User: The target is archease, a bacterial protein: MMKKKYEFINHTADVGIKVWGESLESLFENAAYSMFDILTELDKVKVKESLGVEIEGERTDELLADWLRNLLYKFNGEGYLLREFNIEKISKKGLKAKVGGEKLDLSRHTLRTEIKAVTYHGLEVKKTGQGYEAQIIFDI

The starting nanobody is: QLQLVESGGGLVQAGGSLRLSCTASGSTYNMGWFRQGPGKEREFVAYILSNTGRTYYADSVKGRFTISRDNAKNTLYLQMNSLKSEDTAVYYCAANPGALSPDKVWGKGTRVTVSS

Structure prediction before any mutation:
């Protein structure tokens, strides 16, 4: 059984999710997965390309938002649908990751929910007894 | 139930133009046009996103086709210019009923034949 990565939370005009991970790395990976699973039928996305991601930052909350914004831009600006996420390192200086996916092909892919932006509203990364948890609000 | 009805298909000479329409009977979100040529699989033509109005086109139609929608009339359009014989196909309208809806609804199609 796969562990649950995210669930929707009540929000009025936007889409909110709660995301979990056993580590900061898996939290960031699950957050990215969740965002793309909202955008598309993620099981229809093949991994044809791998892209490197480096993001500078010290604060974990801001780093999570910047991580998701970087990936959202790869879709909105460059047309990538991503399904594999591997955080190689998170440190005081930022993160390094590799992500995998393919260019949007509307013959095979369905675009579901549009995401305009990743917001800072209510954004908080919390350490729990089971690992880490975050709440993310997407502007749709 | 959401229903989509295409119109505007017909016979046209190569180099000509046609405008397809698709009228929706209910709520729609993202919408698009697909086509199926003789003996071929259905292929993507153009798509328009509900919130941003961002458009996408297949490489084979970029610069020749323009997708647009009129939300007041609940109608999707495809302006097809500089038509080629390879554009011959049944053209289908598709829509998502809502932002979180996983399934598209499809119209019955309208035939476009481009003659030399």
């Amino acid at each position: 059984m796969m562990k649950k990565k995210y669930e929707f939370i009540n929000h009025t005009a936007d889409v909110g999710i709660k995301v979990w991970g056993e580590s900061l790395e898996s939290l960031f990976e699950n957050a990215a997965y969740s965002m793309f699973d909202i955008l598309t039928e993620l099981d229809k996305v093949k991994v044809k390309e791998s892209l490197g991601v480096e993001i500078e930052g010290e604060r974990t909350d801001e780093l999570l938002a910047d991580w998701l914004r970087n990936l959202l831009y790869k879709f909105n600006g460059e047309g990538y649908l991503l399904r594999e996420f591997n955080i190689e390192k998170i440190s005081k200086k930022g993160l390094k990751a590799k992500v995998g996916g393919e260019k949007l092909d509307l013959s095979r892919h369905t675009l579901r929910t549009e995401i305009k932006a990743v917001t800072y509203h209510g954004l908080e990364v919390k350490k729990t007894g089971q690992g880490y948890e975050a709440q993310i609000i997407f502007d749709i | 139930q959401l229903q989509l009805v295409e119109s505007g298909g017909g016979l046209v000479q190569a180099g000509g133009s046609l405008r397809l329409s698709c009228t929706a009977s209910g709520s729609t979100y993202n919408m698009g046009w697909f086509r199926q040529g003789p003996g071929k699989e259905r292929e993507f033509v153009a798509y328009i996103l509900s919130n941003t109005g961002r458009t996408y086109y297949a490489d084979s139609v970029k610069g020749r086709f323009t997708i647009s929608r009129d939300n007041a009339k609940n109608t999707l359009y495809l302006q097809m210019n500089s038509l080629k014989s390879e554009d011959t196909a049944v053209y289908y309208c598709a829509a998502n009923p809502g932002a979180l809806s996983p399934d598209k609804v499809w119209g019955k199609g309208t035939r476009v034949t481009v003659s030399s």

Where is the site?

Model: It covers a target loop running from Leu104 to Glu114, along with nearby residues including Phe8, Val15, Glu41 and Asn76. All structures and outcomes here are computer predictions rather than measurements, with binding judged by a model's score for the interface. Residues are numbered sequentially along each chain, not by an antibody scheme.

User: What does A99L do in the binder's CDR3 loop?

Model: Predicted affinity is lower. Neither design is placed reliably on the target, so contacts cannot say why. The start remains the parent sequence, the best so far, on which each variant is built.

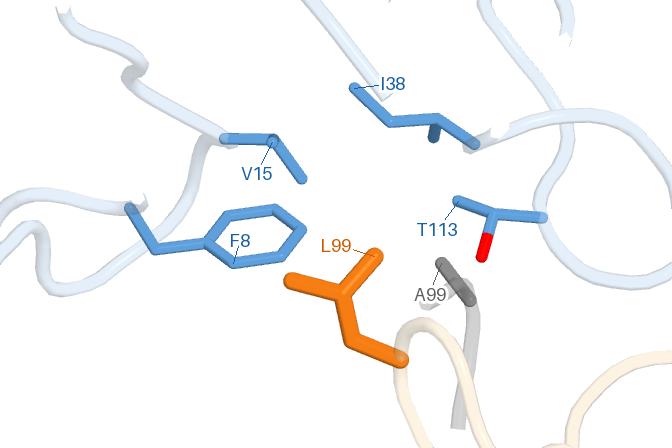
A99L near target Phe8, Val15 and Thr113, with the old binder overlaid on the new pose, the old side chain gray, the new one orange and target residues blue. Only one of the repeated predictions is pictured each time, with dashes for its possible hydrogen bonds; only those that persist from model to model count as bonds in the text.

User: What about N30F+N51G, in CDR1 and CDR2?

Model: This variant is inferior by the score. Two polar amides give way to an aromatic ring and a flexible glycine, but the pose stays uncertain and neither swap can be singled out.

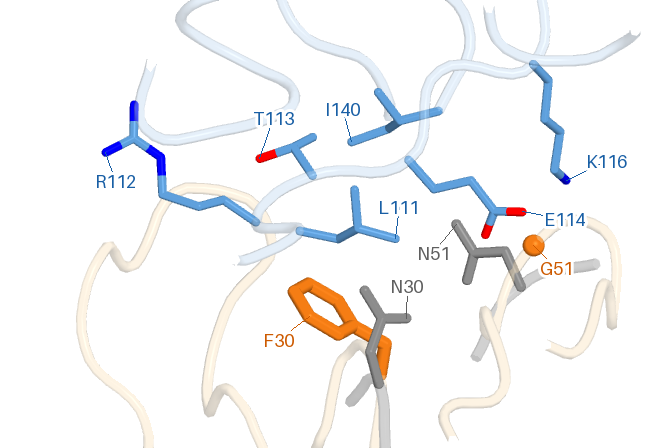
N30F+N51G beside target Leu111, Arg112, Thr113 and Glu114.

User: And N51D?

Model: It is expected to reduce affinity. Aspartate adds negative charge at nearly the same size, though no dependable pose shows what that charge meets.

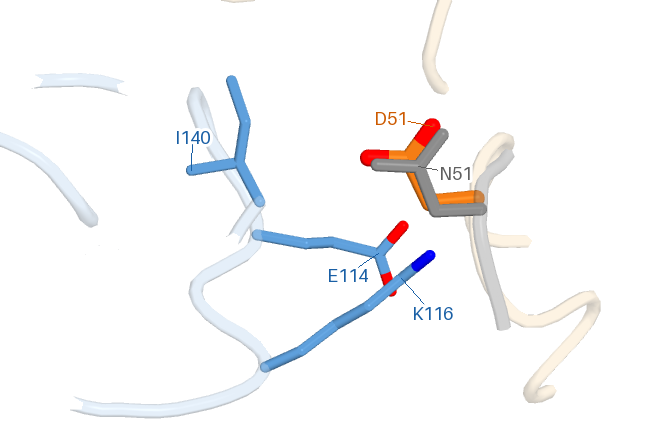
N51D with target Glu114, Lys116 and Ile140.

User: How does Y47T fare, at the start of CDR2?

Model: By the score, it is inferior. Threonine offers far less packing surface than tyrosine, which may matter, but the binding geometry is still unresolved.

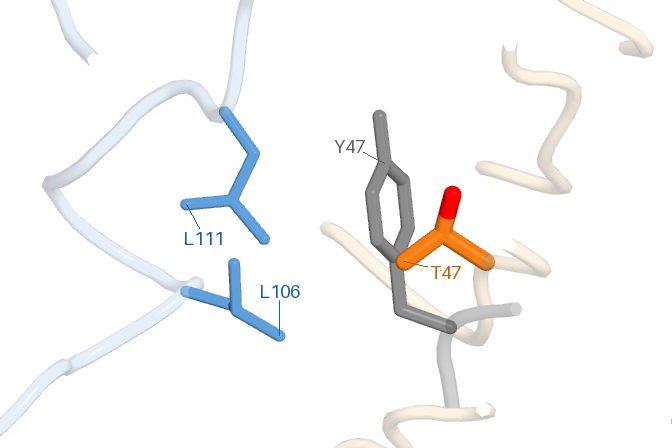
Y47T next to target Leu106 and Leu111.

User: What about Y29H+Y56M, in CDR1 and at the far end of CDR2?

Model: The pair has lower predicted affinity. Two tyrosines become a smaller ring and a flexible chain, with no trustworthy contacts to explain the result. The parent sequence is still the start.

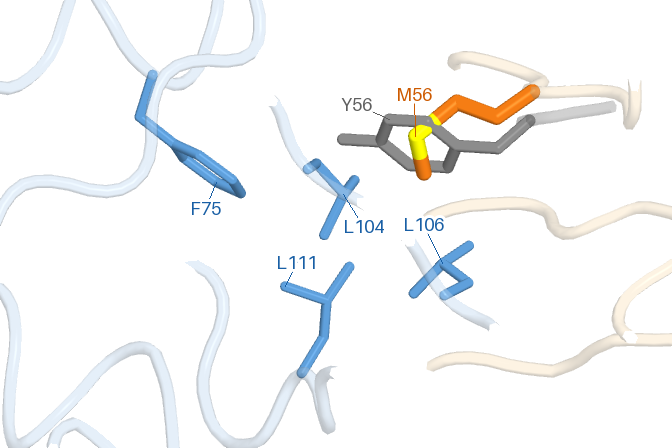
Y56M among target Phe75, Leu104, Leu106 and Leu111.

User: What happens with N96V, at the base of CDR3?

Model: This swap is expected to enhance affinity, and the variant becomes the parent sequence. A well-defined pose emerges, with binder Val96 resting against target Arg112. Arginine has a hydrocarbon stem beneath its charged tip, which plausibly suits a compact, nonpolar valine better than asparagine.

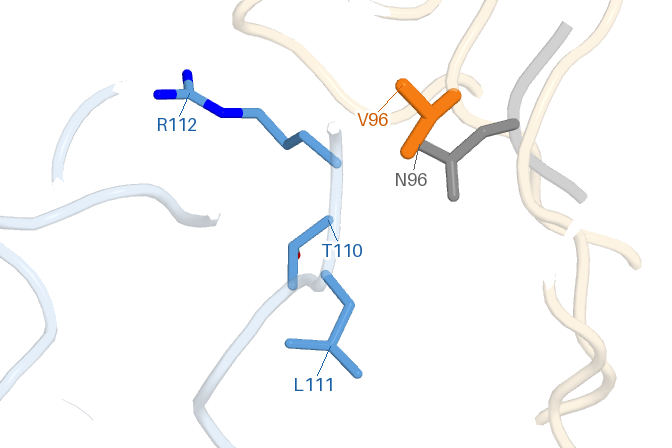
N96V with target Thr110, Leu111 and Arg112.

User: And Y56W?

Model: Predicted affinity is essentially unchanged, so the binder keeps Tyr56. Either ring lies against the hydrophobic patch of target Leu104, Leu106 and Leu111, and the larger one apparently adds little. Elsewhere, target Glu114 gains packing from binder Thr52, but loses packing from Asn51 and a hydrogen bond from Tyr29.

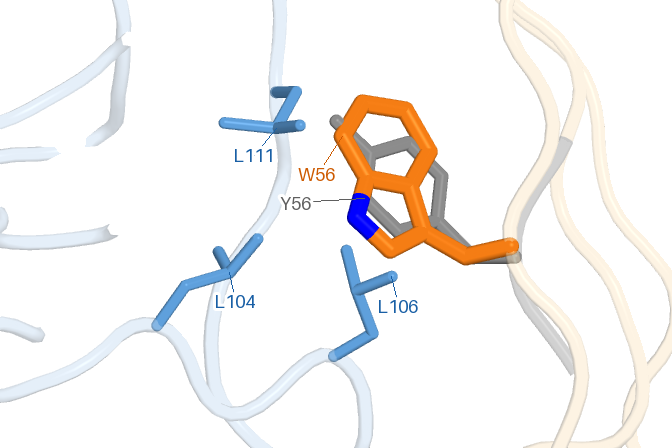
Y56W beside target Leu104, Leu106 and Leu111.

User: What does N51G+A99S do?

Model: It is about level by the score and is not carried forward. Binder position 51 still hydrogen-bonds to target Glu114, and position 99 to target Thr113. Both bonds use the binder's backbone, which may explain the tolerance. Glycine gives up the packing against Glu114, while binder Arg54 gains a hydrogen bond to the backbone of target Asn76.

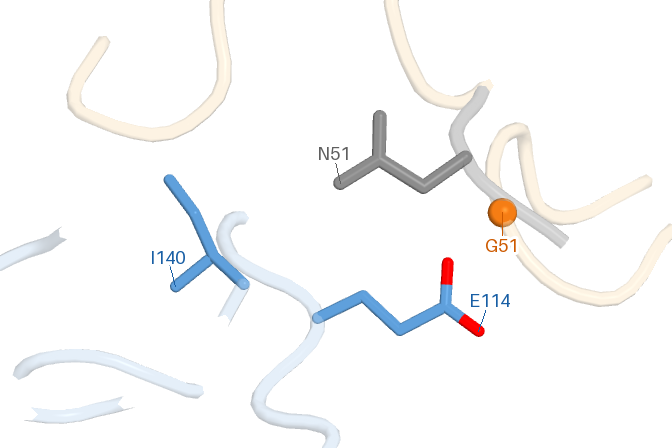
N51G near target Glu114 and Ile140.

User: How about Y56V?

Model: Predicted affinity is far lower, and the swap is dropped. Binder Tyr56 covers target Leu104, Leu106 and Leu111, whereas with valine the nanobody has no settled placement. Since tryptophan is tolerated, the patch seems to need a broad side chain with reach, beyond mere hydrophobicity.

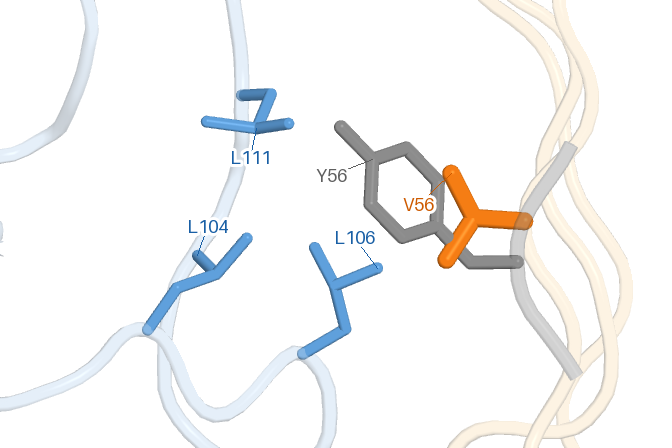
Y56V with target Leu104, Leu106 and Leu111.

User: What about Y29R in CDR1?

Model: No real change in affinity is expected, so the parent sequence stands. Binder Tyr29 leans on target Arg112 and Thr113 and hydrogen-bonds to the Glu114 backbone, while arginine only grazes target Arg112 and Ile140. The tyrosine's contacts therefore seem to bring little net benefit.

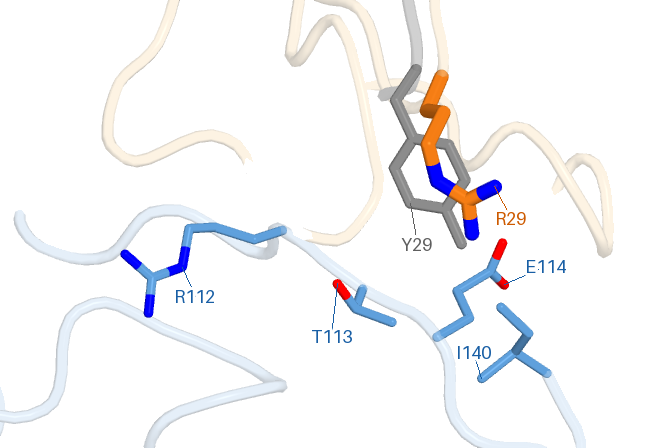
Y29R alongside target Arg112, Thr113, Glu114 and Ile140.

User: And L100A, in the middle of CDR3?

Model: The variant is inferior by the score, so Leu100 stays. That binder leucine nestles against Phe8 and Val15 on the target's strands, while alanine makes no consistent contact. A methyl group is probably too short to reach this hydrophobic surface.

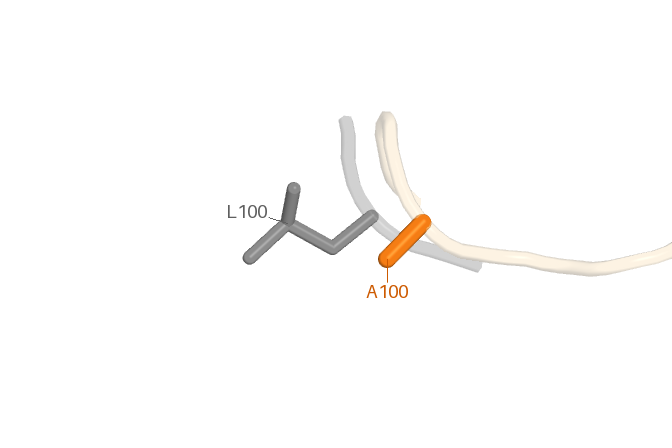
L100A, with the old binder overlaid on the new pose and no target residue close enough to draw.

User: What comes of Y29N+D103G, in CDR1 and CDR3?

Model: Predicted affinity is higher, and both swaps enter the parent sequence. Binder Asp103 sits near target Glu41, negative beside negative; Gly103 removes that charge and hydrogen-bonds to Glu41 through its backbone. Binder Asn29 gives up the tyrosine's contacts and just brushes target Arg112.

Elsewhere, binder Thr52 gains packing with target Glu114 and binder Arg54 bonds to the target's Asn76 backbone, while binder Pro102 loses a backbone bond to Arg112. Relief of repulsion is a plausible reason for the gain, but neither swap is tested alone.

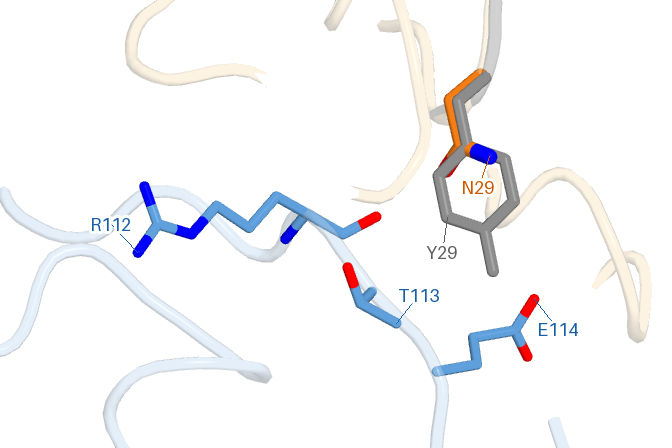
Y29N near target Arg112, Thr113 and Glu114.

User: What does T52S do in CDR2?

Model: It is superior by the score and is carried forward. Binder Thr52 packs against target Glu114 and hydrogen-bonds to it. Serine keeps a side-chain bond and trades the packing for a bond from its own backbone. Losing the methyl group may let the loop approach the carboxylate more comfortably.

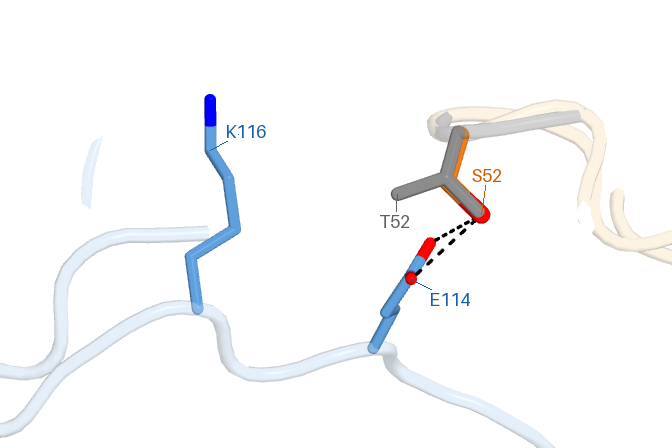
T52S with target Glu114 and Lys116.

User: And S101L+P102S in CDR3?

Model: Together they are expected to enhance affinity, and both join the parent sequence. Binder Ser101 scarcely meets target Arg112, whereas Leu101 packs against target Phe8 and Arg112 and bonds to the latter through its backbone. Binder position 102 makes only glancing contact as either proline or serine.

Binder Asn29 also gains a bond to the Arg112 backbone, and Leu100 gains packing with target Val15. Hydrogen bonds from binder Gly103 to target Glu41 and from binder Lys104 to target Thr110 disappear. Added hydrophobic burial could explain the gain, though removing proline may also help the loop adjust.

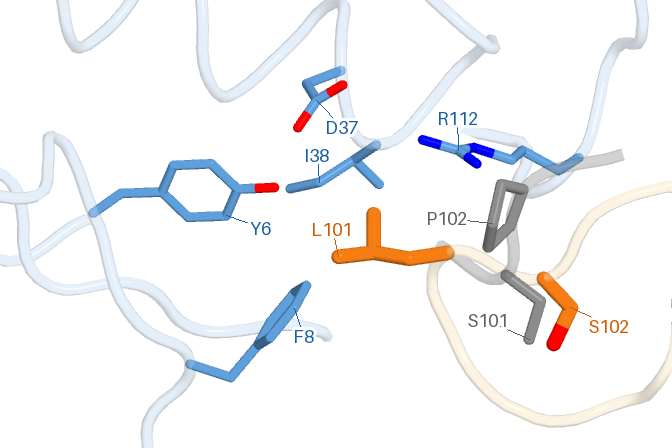
S101L+P102S near target Tyr6, Phe8, Ile38 and Arg112, with the old binder overlaid on the new pose.

User: What about N51G by itself?

Model: Predicted affinity holds about steady, and the binder retains Asn51. Glycine makes the same backbone hydrogen bond to target Glu114, suggesting that the amide side chain is dispensable here.

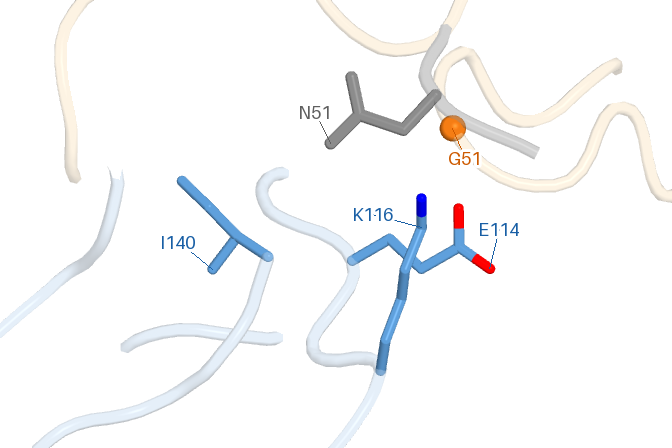
N51G beside target Glu114, Lys116 and Ile140.

User: How does S52F+R54Y fare in CDR2?

Model: It is far inferior by the score and is not kept. Binder Phe52 lies against target Lys116 but forfeits serine's hydrogen bonds to Glu114. Binder Tyr54 finds no lasting contact to replace arginine's bond to the target's Asn76 backbone. Binder Asn51 gains packing with Glu114, but Tyr56 loses target Leu104. Bulky rings appear to fit this polar region poorly, although either swap could dominate the loss.

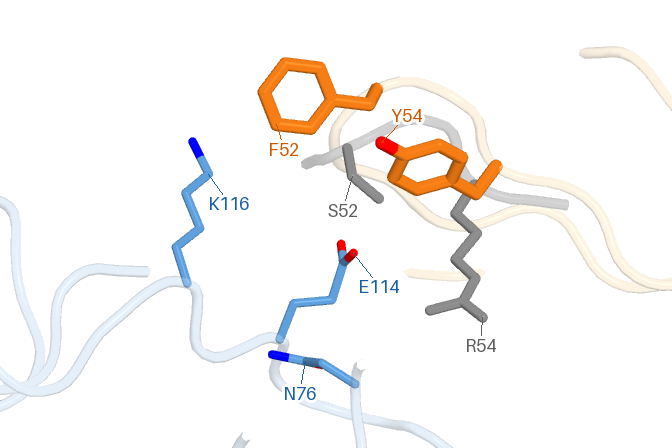
S52F+R54Y with target Asn76, Glu114 and Lys116.

User: Which design is best overall?

Model: The one carrying Y29N+T52S+N96V+S101L+P102S+D103G, with a confidently modelled interface and far higher predicted affinity than the start: QLQLVESGGGLVQAGGSLRLSCTASGSTNNMGWFRQGPGKEREFVAYILSNSGRTYYADSVKGRFTISRDNAKNTLYLQMNSLKSEDTAVYYCAAVPGALLSGKVWGKGTRVTVSS

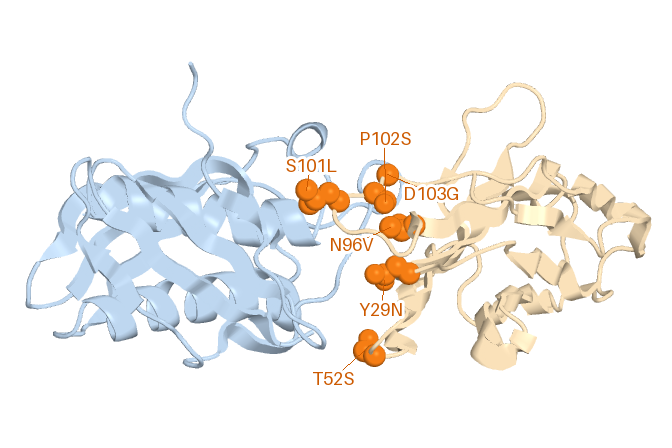
The whole final complex, with the target pale blue, the binder pale orange and side chains that differ from the start as orange spheres.

User: What does this target want from a binder?

Model: The predictions favor hydrophobic cover in two areas. The target's Leu104, Leu106 and Leu111 patch takes binder Phe44, Tyr47, Leu49 and a large aromatic at position 56. Target Phe8, Val15 and Arg112 take aliphatic side chains, here binder Val96, Leu100 and Leu101.

Around these, they favor hydrogen bonds: a small serine at binder position 52 for target Glu114, Arg54 for the target's Asn76 backbone, and Asn29 and Asn30 for the target's backbone around Arg112. They argue against short side chains at binder positions 47, 56 and 100, and against paired aromatics at 52 and 54. More tentatively, they disfavor acidic residues at binder positions 51 and 103, which face target Glu114 and Glu41.